# Designing a helical minibinder for CbpM

The target is the chaperone modulator CbpM from Luteolibacter, or possibly one domain of it. The binding site is a largely helical stretch toward its C-terminus, where hydrophobic side chains lie among charged ones.

Target sequence: MNSDSEPADGELLDLEAASRLCGLPSEMIVEFTRTKVISVVRGGEPESLAFDSVCLHRLRKIEALHHDLSMTPKSIHFVMDLLDRLESAERELRMMRERLR

The starting design is a 92-residue minibinder that meets this site with two helices and a loop.

Starting sequence: PPPVDANGLTAAERRQLQRLFRLGEQQRGVLLDALEAVLEIVAAFAEGMRNAGSGASRDRVIADRNQRLERQARRLERRVGPIERKMAEVRA

A model of the two together, with the target as the first chain:
Amino acid sequence: MNSDSEPADGELLDLEAASRLCGLPSEMIVEFTRTKVISVVRGGEPESLAFDSVCLHRLRKIEALHHDLSMTPKSIHFVMDLLDRLESAERELRMMRERLR
Amino acid sequence: PPPVDANGLTAAERRQLQRLFRLGEQQRGVLLDALEAVLEIVAAFAEGMRNAGSGASRDRVIADRNQRLERQARRLERRVGPIERKMAEVRA
Repeated sequence: MNSDSEPADGELLDLEAASRLCGLPSEMIVEFTRTKVISVVRGGEPESLAFDSVCLHRLRKIEALHHDLSMTPKSIHFVMDLLDRLESAERELRMMRERLR
Repeated sequence: PPPVDANGLTAAERRQLQRLFRLGEQQRGVLLDALEAVLEIVAAFAEGMRNAGSGASRDRVIADRNQRLERQARRLERRVGPIERKMAEVRA
């Protein structure tokens, strides 16, 4: 029963299940999908949202920032975005260096 | 047809890629500066929370950390926005 609702590889969770599993209010998760902190498998209305294991991993990181450091959603957005942009910039520089070699 | 280098780039394509690379280095520098500032803010937050003696004091430490992060977010966009717009222009 409950183990059948646990995410398996490729299994998708709805908003309520993601909220319960990650320990974040549904409203906060919706805001993160709207501001693209979380890139969901299927977007749109809250009842249509679908979360894969990658989304759940990011939501667990967000939960740590929210719970352990008392960060607001806005501050969490900034930090997650900064880290994503830095990783992307580093990856692009490595690719360009290879093409210029 | 224009000549290409060992990686298949014409001289014009190589110059364009070199421009993108230098802009990317500037972008990375600004992003790293922002990360350093965030780490300093988090460290100050941790110190402030250890030293707080009341709920009101803790609330002020949290509010200060959030305000400083908001200032850093605005600073980042002011500094990196022009670089990213120029990169988009070079790519077009």

All structures and binding effects here are computed estimates, and confirming them would take experiments. Each trial alters the working design, the best one so far. Residues belong to the binder unless identified as the target's.

## Trial 1: Arg14Gln and Leu20Lys

In helix 1, Arg14 lies against target Leu100 and hydrogen-bonds to its backbone, while Leu20 grazes target Met96. With both changes in place, the binder is predicted to roughly match the working design, which stays.

Gln14 loses the hydrogen bond, and Lys20 rests on Met96. Either the bond is dispensable or the new packing offsets its loss.

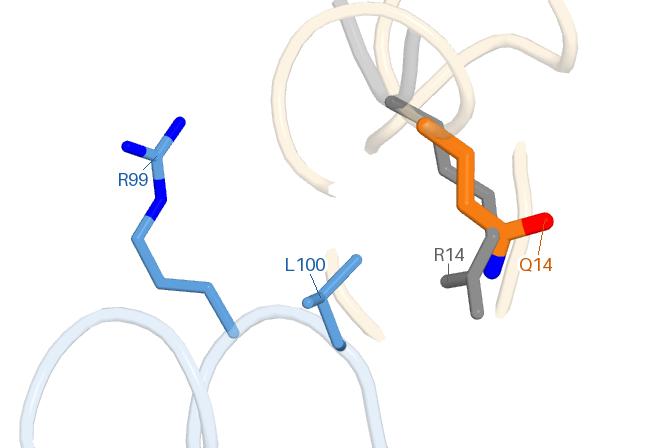
Arg14Gln beside target Arg99 and Leu100, with the old side chain gray, the new one orange and target residues blue. Dashes in these pictures mark polar contacts in a single prediction; the text counts only contacts that most of the models share.

## Trial 2: Leu32Trp and Asn66Leu

Leu32 in helix 1 touches target Leu86, and Asn66 in helix 2 only brushes target Thr72 and Ser75. The variant's predicted affinity is about maintained, so neither change is kept.

Both replacements have the same partners as before, suggesting that their added hydrophobic surface finds little more to cover.

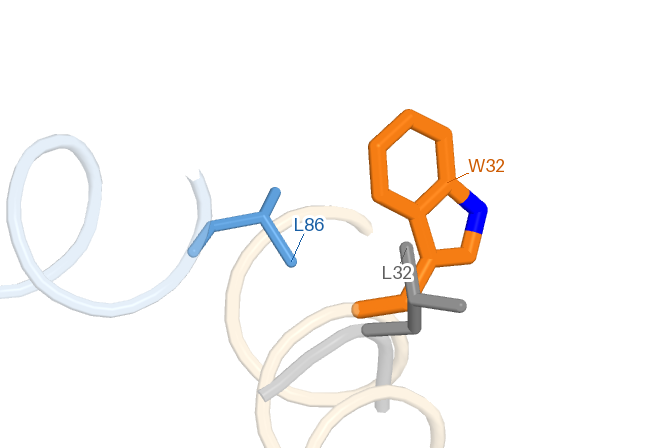
Leu32Trp beside target Leu86.

## Trial 3: Phe21Asn and Phe45Met

In helix 1, Phe21 nestles among target Leu93, Met96, Arg97 and Leu100, while Phe45 skims target Leu69. Per the model, the pair probably has little effect on affinity, and it is set aside.

Met45 remains peripheral, and Asn21 gives up the ring's packing. Compensation may come from Glu25, which now pairs with target Arg97, and Asn66, which hydrogen-bonds to target Ser75.

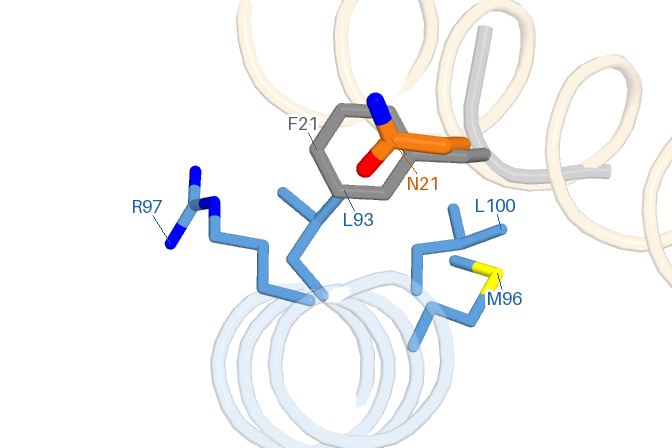
Phe21Asn among target Leu93, Met96, Arg97 and Leu100.

## Trial 4: Arg14Ser, Arg28Met and Leu76Tyr

Arg14 holds target Leu100. Arg28, in helix 1, touches target Leu93 and forms a salt bridge with target Glu90. Leu76, in helix 2, sits loosely near target Phe78, Leu82 and Arg85. These changes produce essentially unaltered binding in the model and are dropped.

Tyr76 packs more closely and hydrogen-bonds to target Asp81 and Arg85, while Met28 reaches target Ala89. Lost polar contacts at positions 14, 28 and 77 may cancel these gains.

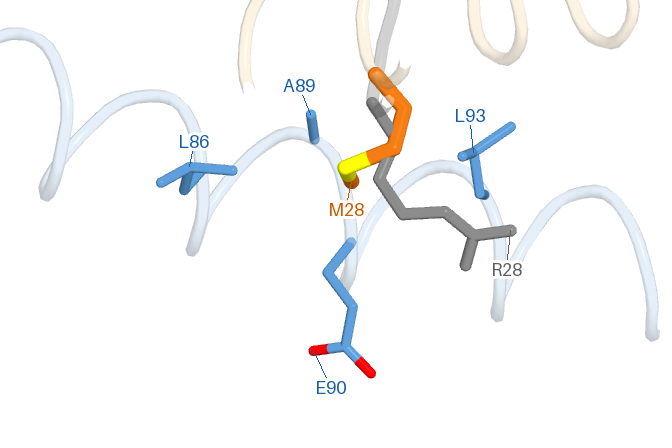
Arg28Met near target Leu86, Ala89, Glu90 and Leu93.

## Trial 5: Gly24Met, Leu31Glu and Val80Glu

In helix 1, Gly24 hardly meets target Leu93, and Leu31 lies against target Leu82, Arg85 and Leu86. Val80, in helix 2, grazes that arginine. So modified, the binder is expected to perform about as well as the working design, which stands.

Met24 reaches target Glu92, Leu93 and Met96, and Glu80 pairs with Arg85. The cost of placing charged Glu31 against leucines may balance these additions.

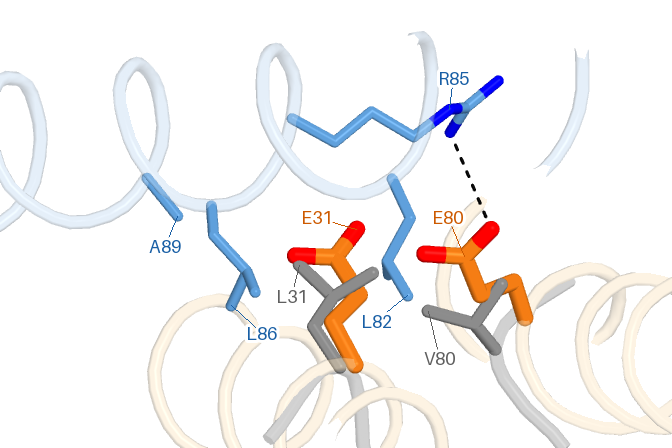
Leu31Glu and Val80Glu near target Leu82, Arg85, Leu86 and Ala89.

## Trial 6: Arg28Ile, Glu70Gln and Arg91Tyr

Arg28 and Arg91 form salt bridges with target Glu90 and Glu92, respectively, while Glu70 in helix 2 touches target Lys74. The variant's computed affinity holds roughly steady, and nothing carries forward.

Both bridges vanish and Gln70 loosens, but Ile28 covers target Ala89, Glu90 and Leu93. Water competes for exposed charges, which may make these bridges easy to replace.

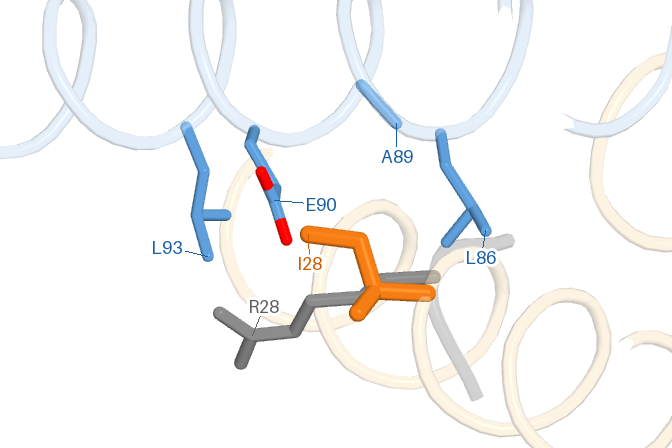
Arg28Ile near target Leu86, Ala89, Glu90 and Leu93.

## Trial 7: Leu32Trp and Ile62Ser

Leu32 rests on target Leu86, whereas Ile62 in helix 2 has no lasting target partner. According to the model, these changes probably leave affinity much as it is, so the working design remains.

Trp32 now adds a hydrogen bond to target Glu90, while Ser62 stays unengaged and Arg91 loses its salt bridge. Again, tryptophan appears tolerated without clear benefit.

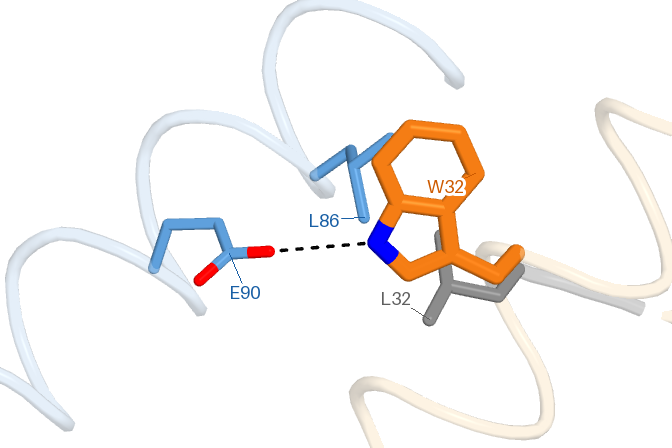
Leu32Trp beside target Leu86 and Glu90.

## Trial 8: Ile62Ala and Glu84Arg

Ile62 makes no stable contact, and Glu84, also in helix 2, pairs with target Arg85. The predicted result is nearly unaltered binding, and both changes are discarded.

Neither replacement engages the target. Tolerance of this charge reversal suggests that the Glu84 bridge contributes little, perhaps because Glu77 also pairs with Arg85.

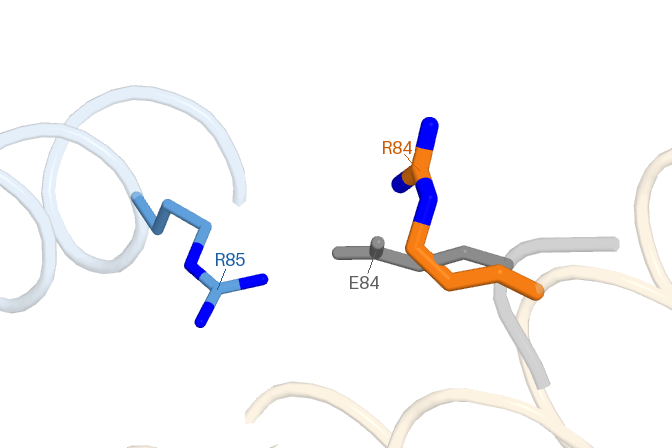
Glu84Arg near target Arg85.

## Trial 9: Gln18Glu, Phe45Leu and Arg65Ala

Gln18 in helix 1 touches target Leu100, Phe45 skims target Leu69, and Arg65 in helix 2 hydrogen-bonds to the backbone of target Leu69 and Ser70. With these changes in place, the binder is predicted to outperform the working design, and it takes over that role.

Glu18 keeps its contact, Leu45 settles against Leu69, and Ala65 lets go. Ile62 now meets Ser70, and Asn66 hydrogen-bonds to the backbone of target Ser70 and Thr72. Removing the long arginine may let helix 2 sit closer to this target loop, although no change is tested alone.

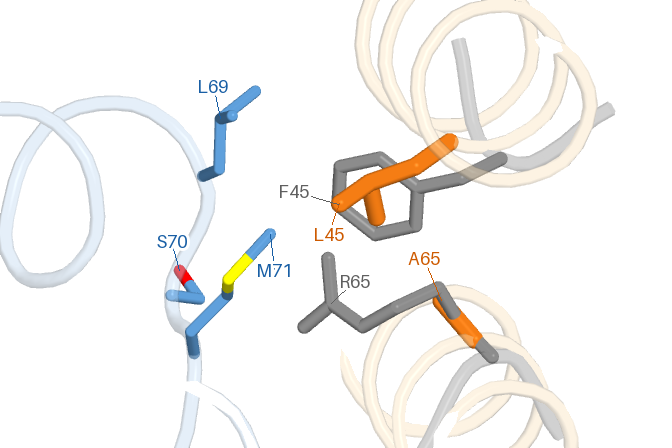
Arg65Ala and Phe45Leu beside target Leu69, Ser70 and Met71.

## Trial 10: Leu9Glu, Leu31Tyr and Arg91Tyr

Leu9, in the N-terminal loop, touches target Arg99. Leu31 covers target Leu82, Arg85 and Leu86, and Arg91 now only brushes target Glu92. Predicted affinity is approximately maintained, so the changes are not adopted.

Glu9 forms a salt bridge with Arg99 and Tyr31 extends to target Ala89, but Tyr91 is disengaged and Leu35 leaves Leu86. The contacts seem to trade evenly.

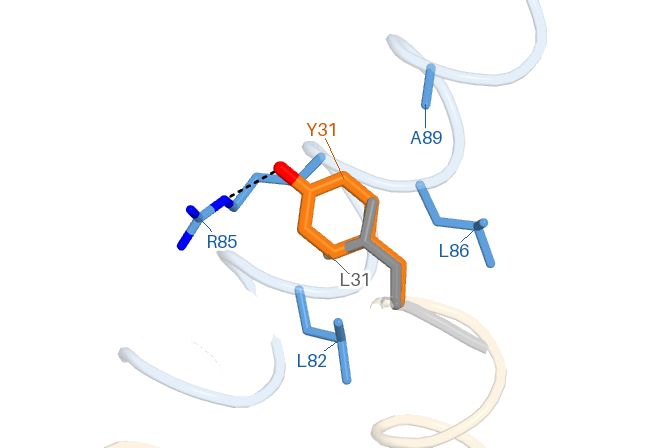
Leu31Tyr against target Leu82, Arg85, Leu86 and Ala89.

## Trial 11: Glu25Leu, Ala34Pro and Val42Ile

Along helix 1, Glu25 grazes target Leu93, Ala34 touches target Leu82, and Val42 meets target Leu69. Per the model, this combination probably lowers affinity, and it is rejected.

Leu25 packs against Leu93, Pro34 retains Leu82, and Ile42 switches to target Val79. Proline is a plausible culprit because it lacks the backbone NH that a helix needs, but the shift at position 42 could also matter.

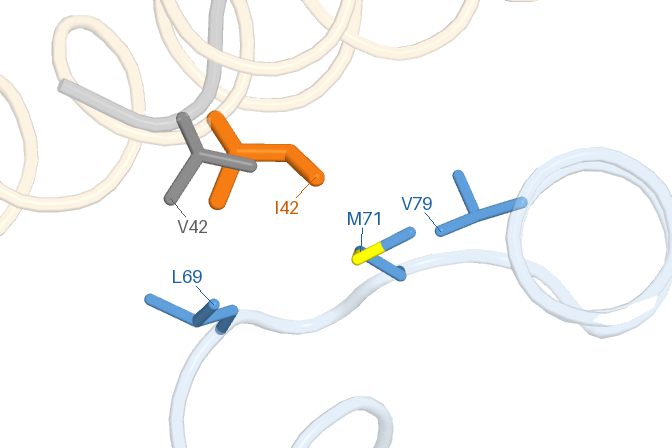
Val42Ile near target Leu69, Met71 and Val79.

## Trial 12: Arg14Gln, Leu17Gly and Asn66Val

Arg14 holds target Leu100, and Leu17, a turn along helix 1, sits among target Met96, Arg99 and Leu100. Asn66 hydrogen-bonds to target Ser70, Thr72 and Ser75. What these changes produce is much weaker predicted binding, so none is kept.

All three positions lose their hold, and Glu18 and Phe21 also leave Leu100. Since Arg14Gln is tolerated in trial 1, suspicion falls on helix-destabilizing Gly17 and on Val66, whose side chain cannot hydrogen-bond. Leucine is tolerated at position 66 in trial 2, but in a design where Asn66 has no such bonds to lose.

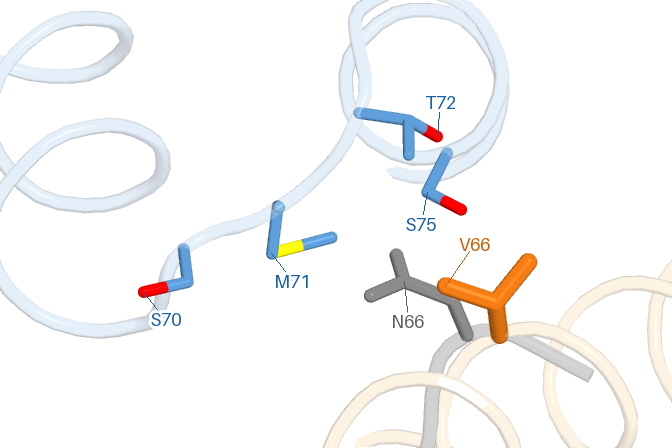
Asn66Val near target Ser70, Met71, Thr72 and Ser75.

## Trial 13: Leu9Met, Glu18His and Leu76Val

Leu9 touches target Arg99, Glu18 touches target Leu100, and Leu76 now rests on target Phe78. With these replacements, the binder is computed to be about level with the working design, which is retained.

Each new residue keeps its predecessor's partner, suggesting some freedom of shape at these positions.

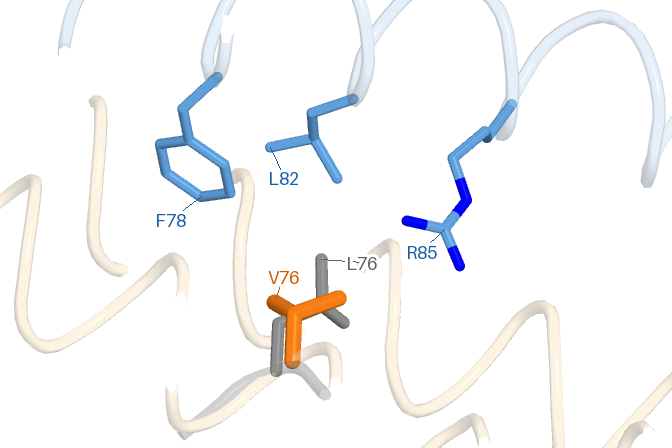
Leu76Val near target Phe78, Leu82 and Arg85.

## Trial 14: Leu31Phe and Leu35Met

Leu31 covers target Leu82, Arg85 and Leu86, and Leu35, a turn away, also meets Leu86. The variant's expected affinity stays about the same, and the leucines remain.

Phe31 adds target Ala89, while Met35 moves to target Leu82 and Leu83. This hydrophobic patch apparently accepts several packing arrangements.

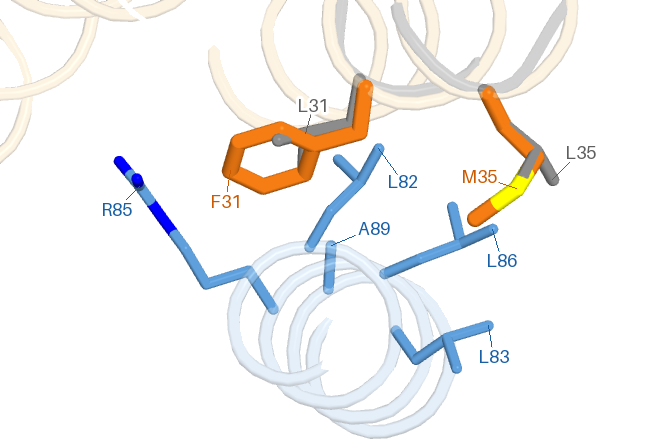
Leu31Phe and Leu35Met near target Leu82, Leu83, Arg85, Leu86 and Ala89.

## Trial 15: Leu35Ile and Gln72Glu

Leu35 touches target Leu86, and Gln72 in helix 2 lies against target Phe78. The model indicates that affinity probably changes little, so the pair is left behind.

Ile35 spans target Leu82 and Leu86, and Glu72 stays on Phe78. Both resemble the old residues in size, which likely preserves the fit.

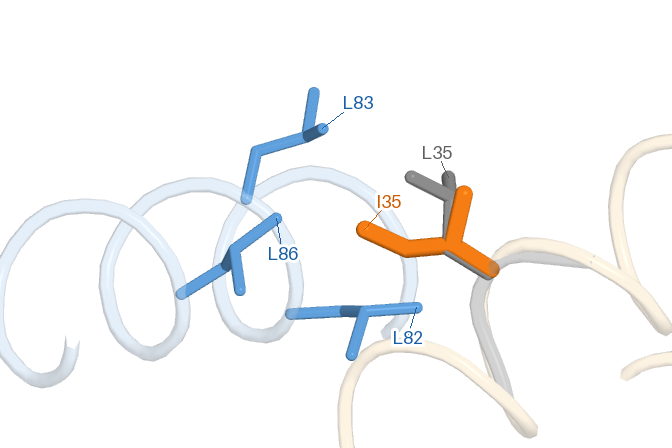
Leu35Ile near target Leu82, Leu83 and Leu86.

## Trial 16: Val42Ala, Ile62Phe and Val80Thr

Val42 meets target Leu69, Ile62 meets target Ser70, and Val80 grazes target Arg85. The changes yield weaker binding in the prediction and are discarded.

Phe62 keeps its partner and Thr80 hydrogen-bonds to Arg85, but Ala42 scarcely reaches Leu69. Both unfavorable variants at position 42 lose this packing, hinting that valine fits well, though other changes accompany each.

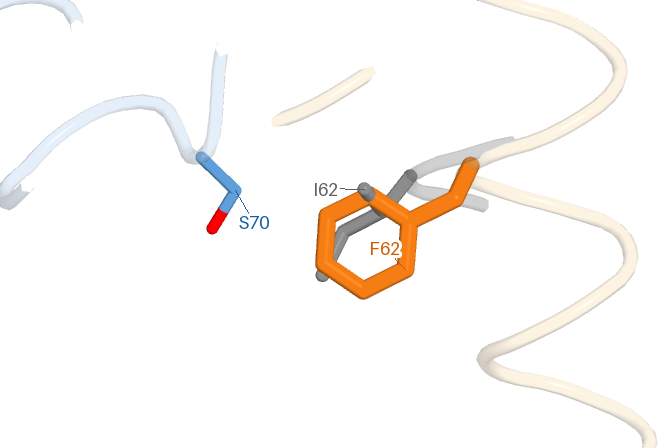
Ile62Phe beside target Ser70.

## Trial 17: Ala34Trp, Ala73Met and Glu77Ser

Ala34 touches target Leu82. In helix 2, Ala73 touches target Phe78, and Glu77 pairs with target Arg85 while lying near the like-charged target Asp81. Carrying these changes, the binder is predicted to fall far below the working design, which stays.

Trp34 and Met73 both press on Phe78, and Ser77 disengages. Leu35, Val38 and Leu69 lose contacts too, suggesting that the added bulk wedges the helices away from the target. The Glu77 bridge also disappears in trial 4 without a net penalty, making crowding the likelier cause.

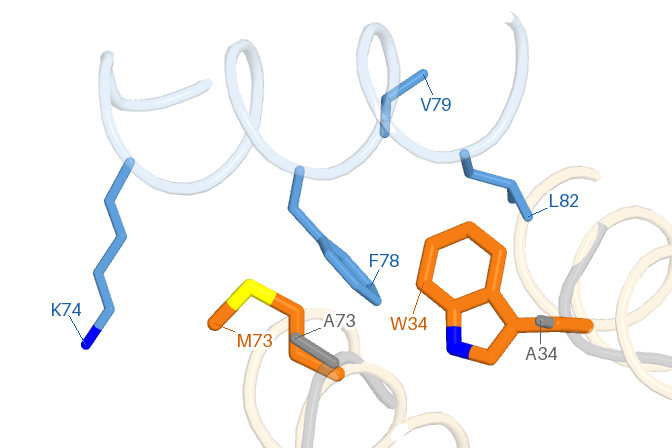
Ala34Trp and Ala73Met near target Lys74, Phe78, Val79 and Leu82.

## Trial 18: Arg28His and Leu45Phe

Arg28 touches target Leu93 and pairs with target Glu90, but also lies near the positive target Arg97. Leu45 rests on target Leu69. The variant's predicted affinity increases, and it becomes the working design.

His28 hydrogen-bonds to Glu90 and keeps the Leu93 contact. Being mostly neutral, it may ease repulsion from Arg97. The restored Phe45 now covers target Leu69 and Ser70, and Asn66 gains target Met71. Either change could account for the improvement.

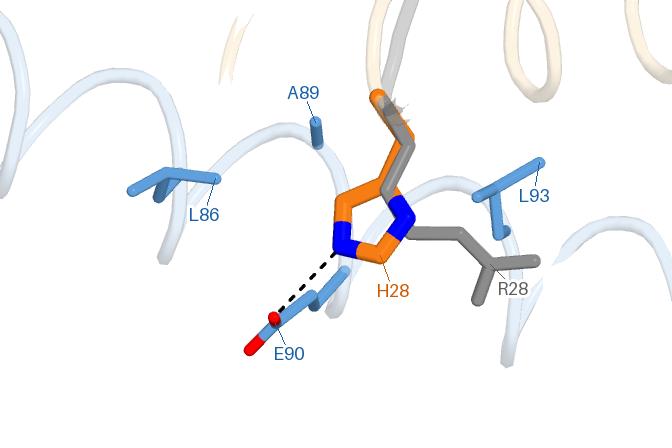
Arg28His near target Leu86, Ala89, Glu90 and Leu93.

## Trial 19: Leu9Met, Leu20Ala and Ile62Val

Leu9 touches target Arg99, Leu20 grazes target Met96, and Ile62 meets target Ser70. Per the model, these changes probably make little difference to affinity, and they are not kept.

Ala20 remains marginal and Val62 retains Ser70. Met9 and Asn7 both pack less against Arg99, suggesting that this packing is of minor importance.

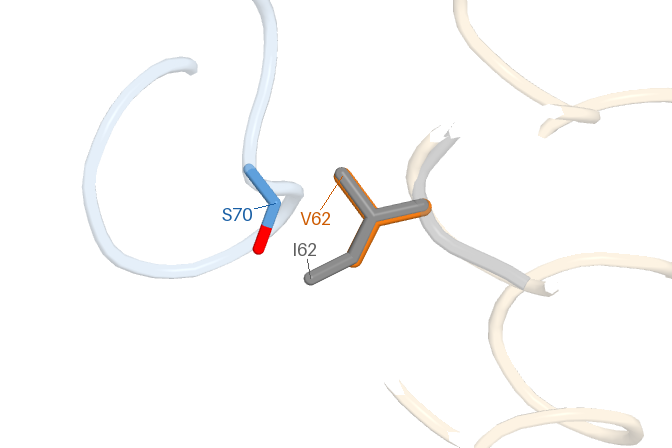
Ile62Val beside target Ser70.

## What the target wants from a binder

The best design comes from trial 18 and differs from the start by Gln18Glu, Arg28His and Arg65Ala. It is predicted to bind far better than the starting design, with a confidently modelled interface.

Final sequence: PPPVDANGLTAAERRQLERLFRLGEQQHGVLLDALEAVLEIVAAFAEGMRNAGSGASRDRVIADANQRLERQARRLERRVGPIERKMAEVRA

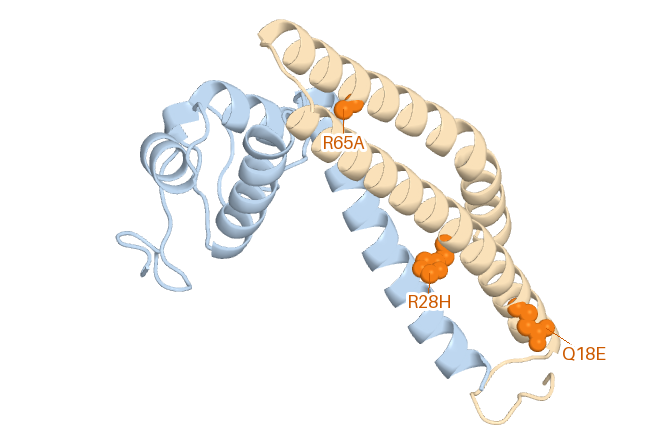
The final complex, with the target pale blue, the binder pale orange and side chains that differ from the start as orange spheres.

The predictions favor a close hydrophobic fit along the target helix. Leu17 and Phe21 cover the region around target Met96 and Leu100, although Phe21 appears replaceable. Positions 31, 32 and 35 meet the patch around target Leu82 and Leu86 and accept varied nonpolar side chains. Val38, Leu69 and Leu76 surround target Phe78, with small alanines apparently suiting nearby positions 34 and 73.

At the target loop, the favored arrangement combines Val42 and Phe45 against target Leu69, a short side chain at position 65, and a hydrogen-bonding Asn66. Opposite target Glu90, it has a histidine at position 28 that can both pack and hydrogen-bond. The outlying salt bridges from Glu84 and Arg91 seem optional.

The predictions argue against bulk at positions 34 and 73 together, proline or glycine at contact positions in helix 1, and loss of the Val42 packing or Asn66 hydrogen bonds. Each of these preferences is inferred from changes made in combination.